# Mutations in a nanobody directed at phenylalanine–tRNA ligase

Target, from a bilaterian phenylalanine–tRNA ligase: MKRTTKEKDKPLSKYPAVINDISFWLPSENYTENDFYDLVRTIGGDLVEKVDLIDKFEHPKTHKTSHCYRITYRHMERTLSQSEVRRVHQAVQEAAVRLLAVEGRF

Starting nanobody, numbered sequentially along its chain: QVQLVESGGGLVQAGGSLRLSCTASGRTSGILNTAWFRQAPGKERDRVSAIRGRGGRTWYHDSVKGRFTISRDNAKNTVYLQMNSLKPEDTAVYYCAALKLDRENGPSLREYWGQGTQVTVSS

In silico complex, binder last:
Amino acid sequence: MKRTTKEKDKPLSKYPAVINDISFWLPSENYTENDFYDLVRTIGGDLVEKVDLIDKFEHPKTHKTSHCYRITYRHMERTLSQSEVRRVHQAVQEAAVRLLAVEGRF
Amino acid sequence: QVQLVESGGGLVQAGGSLRLSCTASGRTSGILNTAWFRQAPGKERDRVSAIRGRGGRTWYHDSVKGRFTISRDNAKNTVYLQMNSLKPEDTAVYYCAALKLDRENGPSLREYWGQGTQVTVSS
Repeated sequence: MKRTTKEKDKPLSKYPAVINDISFWLPSENYTENDFYDLVRTIGGDLVEKVDLIDKFEHPKTHKTSHCYRITYRHMERTLSQSEVRRVHQAVQEAAVRLLAVEGRF
Repeated sequence: QVQLVESGGGLVQAGGSLRLSCTASGRTSGILNTAWFRQAPGKERDRVSAIRGRGGRTWYHDSVKGRFTISRDNAKNTVYLQMNSLKPEDTAVYYCAALKLDRENGPSLREYWGQGTQVTVSS
């Protein structure tokens, strides 16, 4: 039996998302949000559904800027385990510090 | 798996110039960036400059901005640090480091370091 084209709206994942946040202080210069988005896509690949900047804060005395991003991990074809997501997220955290010269908020 | 060798250090008078080289050998695919660090006696190791493996985007510590230039020659697997207008406070052992992404058992980052090259700037 064949389905009509009306039943194929768009491919949406039915598998659960795993949400992880990352916060850091920006370097004084040479940081863009796109640098971080590219880094997350490079490391996370198909496991990353989206990355949202959810908070910005500028310290009034030190003039340091902090960003917080929310990374939604979800796969189109399977449920992700917590351990594989933790591994990816830790790699993102490590790479942000080493590649983008950010300072972690922990 | 990756070996990094620094060269180009030495003794130079203040105001002078040196060019450091960091040559990578082995399994160099997947290097995400190469960075120069320096460590002066009694001080912590500090990041001086970095260059991303693709795109060529560069970063400089404020203390060297305008004086140092990082560059890459992909054909030679070599990253350079051109150091101009050197000051005695630039005296340190300079290390290059590479951060490589390995995907075999999920994504993991591996850090490779050279043995360092001494830069001494006399007044």

The target site comprises helical residues D35, L39, T42, I43, R87, V88, A91, E94, A95 and R98–L100, and loop residues P27–T32 and A101. All structures and outcomes here are computed rather than measured. Each trial mutates the running best, initially the starting nanobody, and is compared with it.

## Trial 1: L to Y at position 32

The Y32 variant is predicted to bind far worse. Binder L32, in CDR1, rests against target L99. The variant cannot be placed reliably on the target, so contacts offer no explanation.

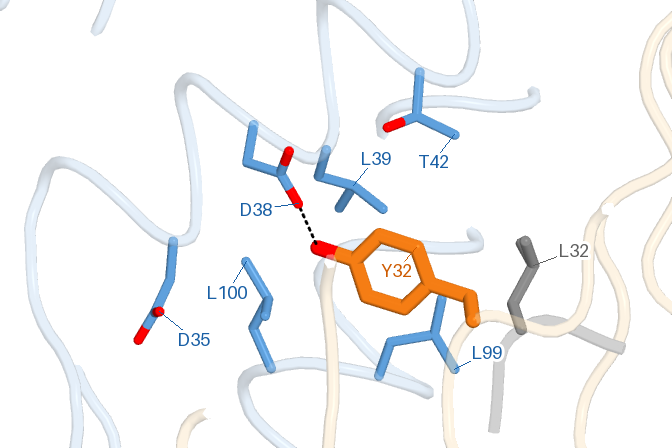
L to Y at position 32, old side chain gray and new orange, with target residues including L39, T42 and L99 in blue. Each close-up shows one of several predicted models, with close polar atoms joined by dashes; only those that persist from model to model count as bonds in the text.

## Trial 2: L to I at position 32, R to M at position 103

Given these mutations, the variant is expected to fall far short of the running best. Methionine cannot reproduce an arginine side-chain hydrogen bond to the target T42 backbone, but the binding geometry is uncertain and neither mutation is isolated.

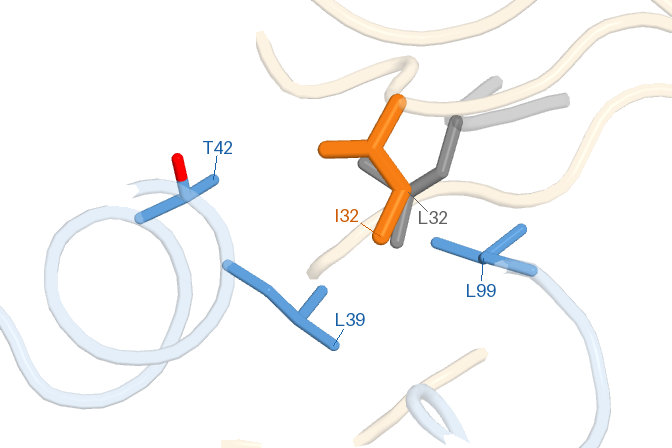
L to I at position 32, with target L39, T42 and L99.

## Trial 3: W to Q at position 59

In this binder, Q59 improves predicted binding and is carried forward. The CDR2 tryptophan lies against target A101, whereas glutamine only grazes target L99 and A101. Binder E111 also loses packing on target R98. These contacts do not explain the gain.

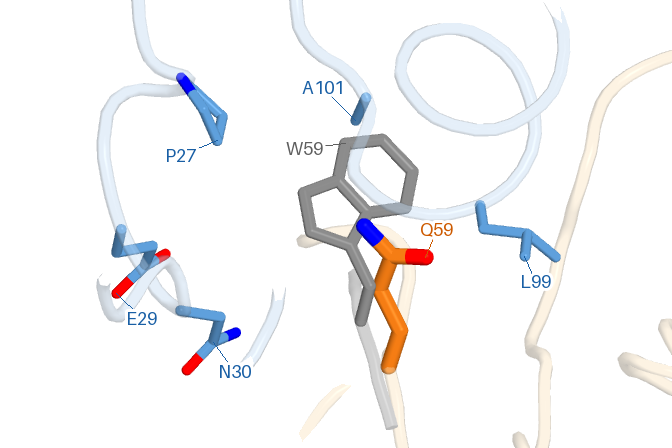
W to Q at position 59, with target N30, L99 and A101.

## Trial 4: N to G at position 33, R to F at position 52

Under these mutations, the modelled interface becomes stronger, and both are kept. Position 33 largely withdraws from target L99, position 52 trades a salt bridge with target D35 for packing against target L100, and binder L109 gains target A91. Nonpolar contact may suit this leucine patch, though either mutation could be responsible.

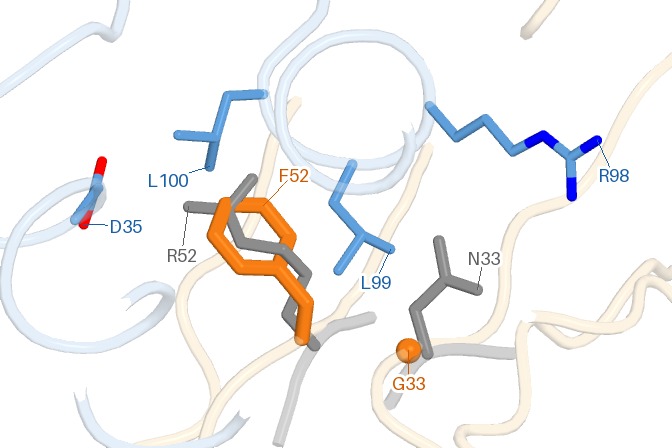
R to F at position 52 and N to G at position 33, with target D35, L99 and L100.

## Trial 5: L to Y at position 32, F to I at position 52

This variant is predicted to bind far worse. Binder Y32 loses target I43 but reaches target L39 and T42 and hydrogen-bonds to D38. Position 52 shifts from target L100 to L99. The new contacts apparently fail to repay the cost of the pair.

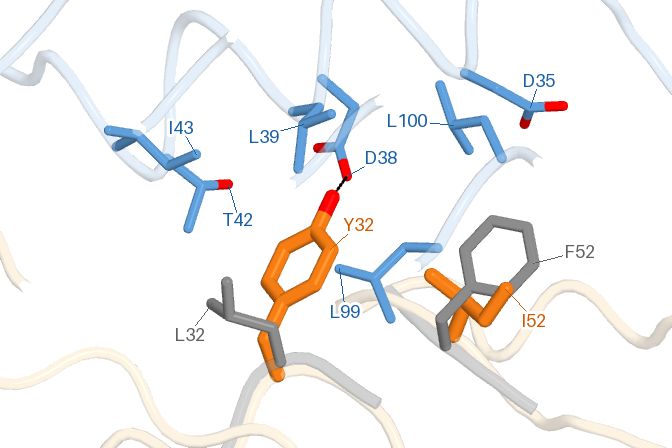
L to Y at position 32 and F to I at position 52, with target D38, T42 and L99.

## Trial 6: F to R at position 52, Q to W at position 59

Given these two reversions, binding is expected to fall short of the running best. Binder R52 regains the target D35 salt bridge and also contacts N30, L99 and L100, while binder W59 returns to target A101. The result agrees with trials 3 and 4, although the added contacts do not explain it.

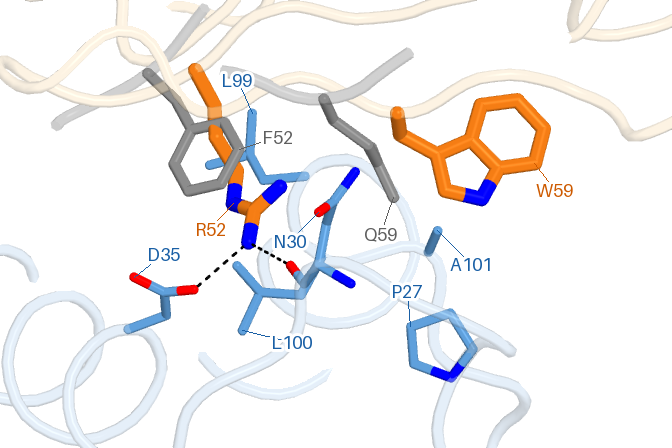
F to R at position 52 and Q to W at position 59, with target D35, L100 and A101.

## Trial 7: L to P at position 99

Introduced into CDR3, this proline greatly impairs predicted binding. Binder L99 contacts target R98 and L99; proline keeps only the latter. Binder L32 also loses target L99, despite gains in the framework. Proline may cover too little surface or distort the loop.

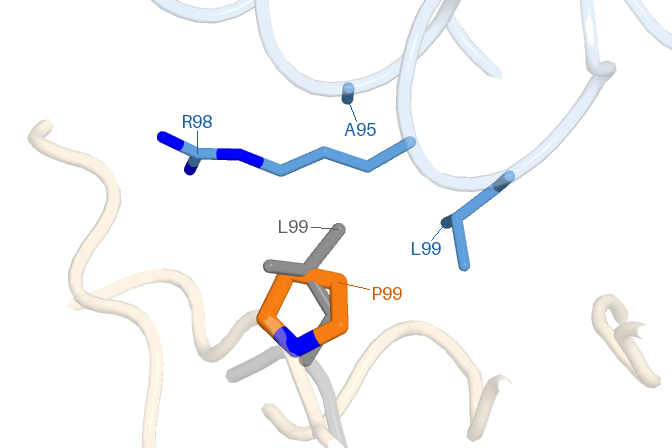
L to P at position 99, with target A95, R98 and L99.

## Trial 8: L to F at position 32

Under this mutation, the computed interface becomes much weaker. Phenylalanine keeps target L99 but exchanges I43 for T42. Together with the tyrosine results, this suggests that a ring fits here less well than leucine's branched chain.

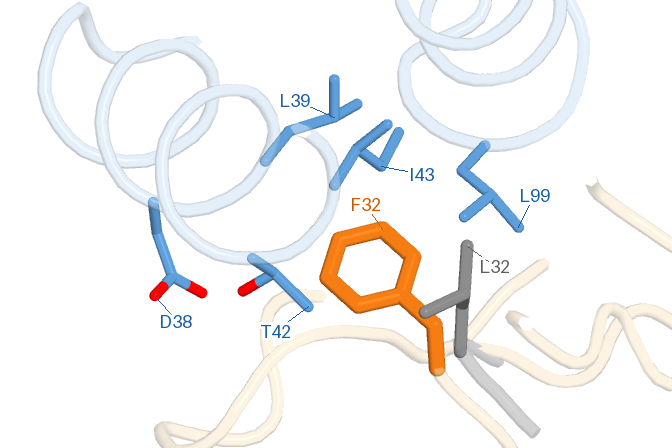
L to F at position 32, with target T42, I43 and L99.

## Trial 9: F to M at position 52, R to Y at position 103

This variant is predicted to bind worse. Position 52 moves from target L100 to L99. Binder R103 hydrogen-bonds to the target backbone at T42 and I43, whereas tyrosine reaches only I43. Either loss could matter.

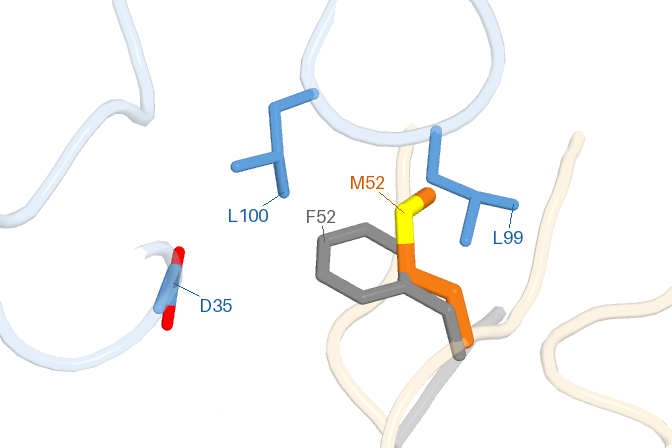
F to M at position 52, with target D35, L99 and L100.

## Trial 10: R to Y at position 57

Given Y57, the variant is expected to trail the running best. Tyrosine still lies against target D35 but forfeits arginine's salt bridge to it and the hydrogen bond to the target N30 backbone. This acidic spot probably favors a positive partner.

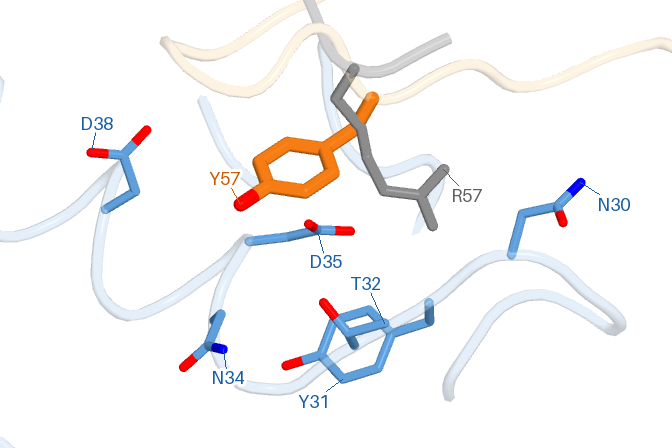
R to Y at position 57, with target N30 and D35.

## Trial 11: L to V at position 101

In this binder, V101 impairs predicted binding. Both side chains contact target I43, and binder L32 gains target T42. The shorter valine may fit less snugly, but the contacts show no clear cause.

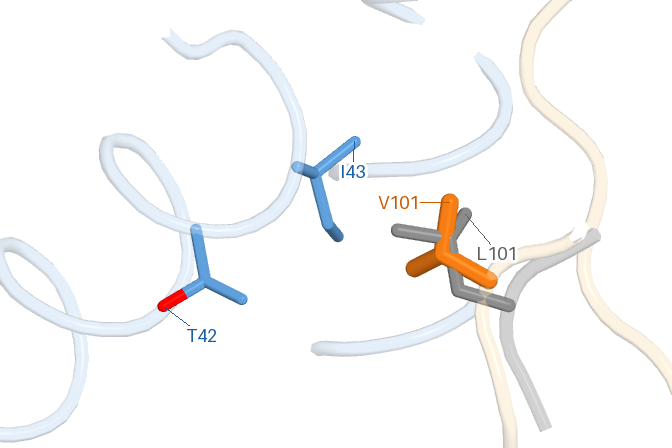
L to V at position 101, with target T42 and I43.

## Trial 12: L to P at position 101, G to Q at position 106

Under this pair, the modelled interface becomes much weaker. Position 101 leaves target I43, and binder R103 loses its hydrogen bonds to the target backbone. Position 106 still only brushes target R87. Proline plausibly reshapes CDR3, though glutamine may contribute.

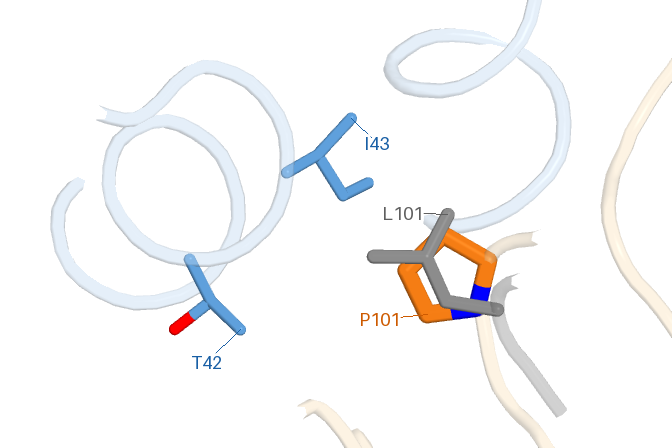
L to P at position 101, with target T42 and I43.

## Trial 13: G to Y at position 106

The Y106 variant is predicted to bind worse. Tyrosine settles against target R87, which glycine scarcely reaches. Glycine's backbone freedom may be worth more than the added contact.

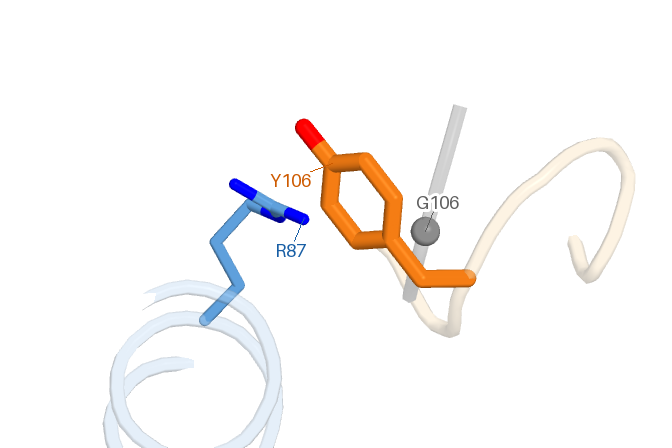
G to Y at position 106, with target R87.

## Trial 14: G to Y at position 33

Given Y33, binding is expected to fall far below that of the running best. The ring packs against target L99, while binder F52 loses target L100. Bulk here may crowd the phenylalanine.

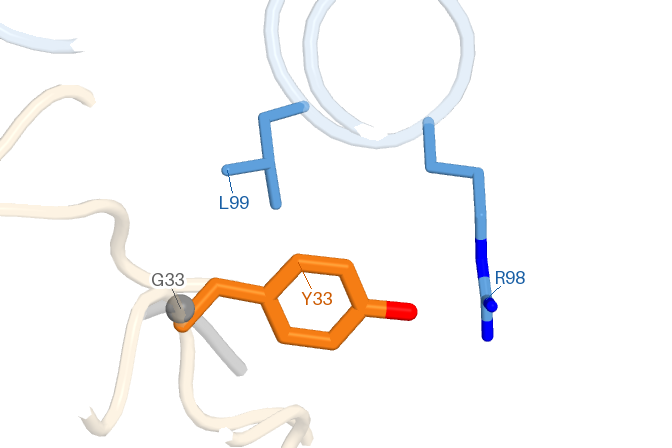
G to Y at position 33, with target R98 and L99.

## Trial 15: L to V at position 109

Introduced into CDR3, V109 improves predicted binding and is carried forward. Leucine spans target A91, E94 and A95; valine keeps only E94, while binder L101 gains target T42. A smaller side chain may let the loop settle better against the helices.

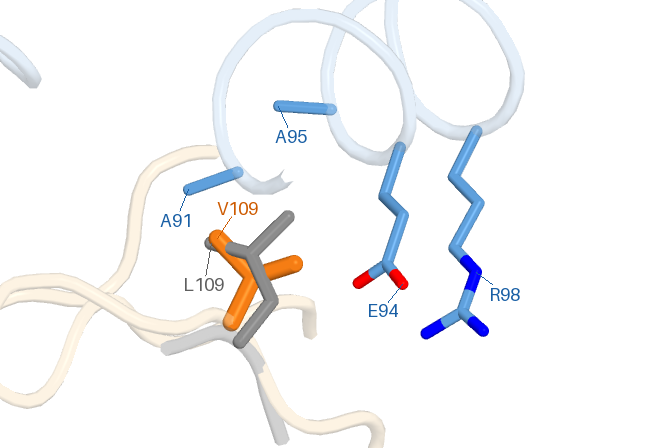
L to V at position 109, with target A91, E94 and A95.

## Trial 16: G to N at position 55, E to W at position 111

Under these mutations, the computed interface becomes stronger, and both are kept. Position 55 makes no stable contact before or after. Binder W111 gives up the salt bridge to target R98 but still packs against it, and aromatic rings often pair well with arginine. Binder V109 gains target A95, while binder L32 loses target L99. Tryptophan is a plausible contributor, but is not tested alone.

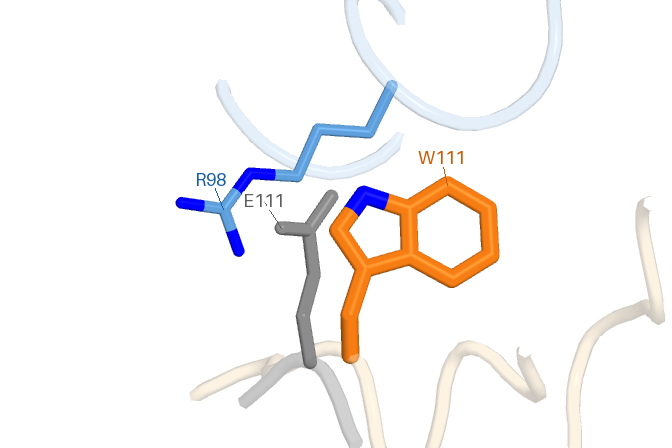
E to W at position 111, with target R98.

## Trial 17: V to Y at position 109, R to D at position 110

This variant is predicted to bind far worse. Beforehand, binder V109 sits on target E94 and A95, and binder R110 skims target R98. No reliable complex emerges afterward, so crowding and charge reversal remain conjectures.

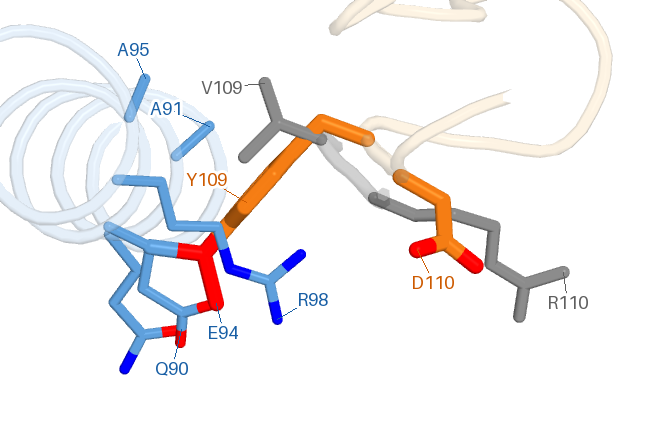
V to Y at position 109 and R to D at position 110, with target E94, A95 and R98.

## Trial 18: F to Y at position 52, P to K at position 107

Given this pair, the variant is expected to fall far short of the running best. Binder Y52 retains phenylalanine's contacts with target D35, L99 and L100, but K107 loses proline's packing on target V88. Binder T58 and R103 lose hydrogen bonds to target N30 and I43, respectively. Lysine may suit this nonpolar spot poorly, though the new hydroxyl could also cost.

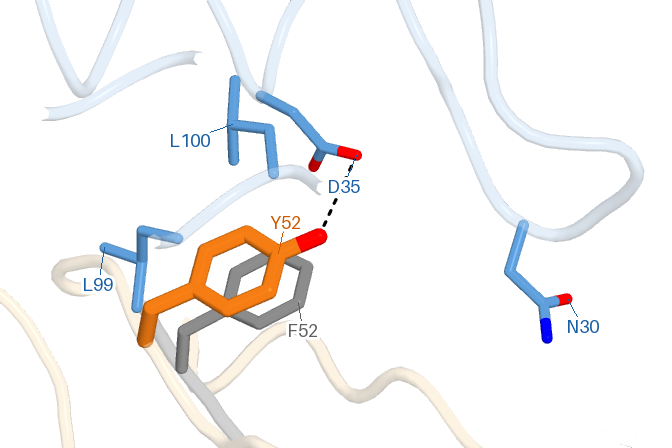
F to Y at position 52, with target D35, L99 and L100.

## Trial 19: G to S at position 33, F to R at position 52

Introduced together, these mutations impair predicted binding. Serine, like glycine, hardly meets target L99. Binder R52 forms a salt bridge with target D35 but loses L100, and binder R47 and T58 lose hydrogen bonds to the target. Again the salt bridge appears not to compensate, although serine's share is unknown.

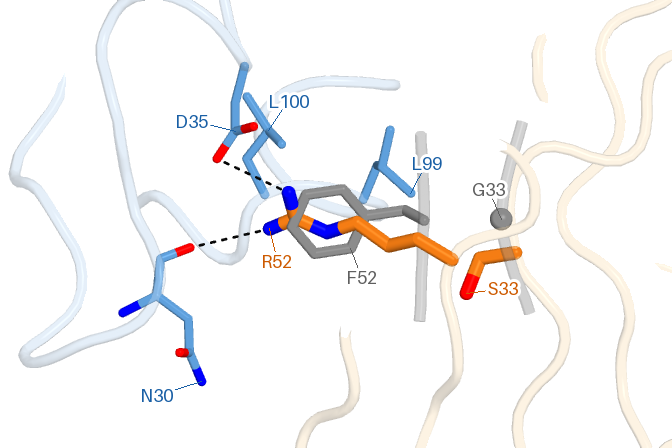
F to R at position 52 and G to S at position 33, with target D35, L99 and L100.

## Final design

The overall best, from trial 16: QVQLVESGGGLVQAGGSLRLSCTASGRTSGILGTAWFRQAPGKERDRVSAIFGRNGRTQYHDSVKGRFTISRDNAKNTVYLQMNSLKPEDTAVYYCAALKLDRENGPSVRWYWGQGTQVTVSS

It carries G33, F52, N55, Q59, V109 and W111. It is predicted to bind far better than the starting nanobody, through a confidently modelled interface.

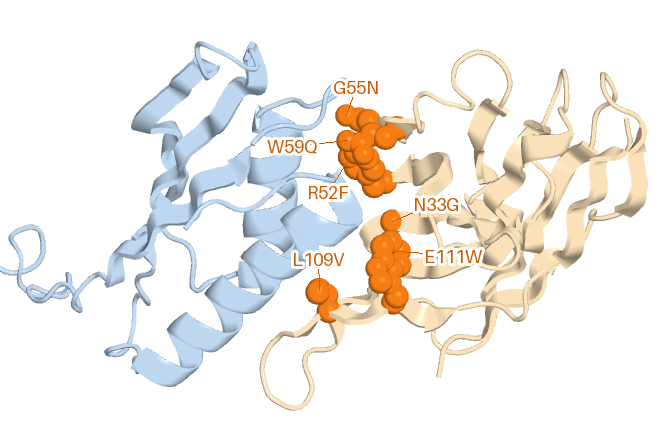
The final complex, target pale blue and binder pale orange, with side chains that differ from the start as orange spheres.

## What the predictions favor

Around target L99 and L100, the predictions favor binder F52 paired with the minimal G33, and glutamine over tryptophan at position 59, where it finally hydrogen-bonds to the target L100 backbone. Along the helices they favor binder leucines at 32, 99 and 101, a compact valine at 109 and a flexible glycine at 106. Binder P107 on target V88 and binder W111 on target R98 are supported only by paired mutations.

The favored polar anchors are binder R57, facing target D35 and N30, and probably binder R103, facing the backbone of target T42 and I43. Binder R47, T58 and K65 add polar contacts but are untested.

The predictions disfavor aromatic rings at binder positions 32, 33 and 106, proline in place of the CDR3 leucines, and loss of the arginine at 57. They appear to reward side chains that fit their surroundings more than additional contacts or salt bridges as such.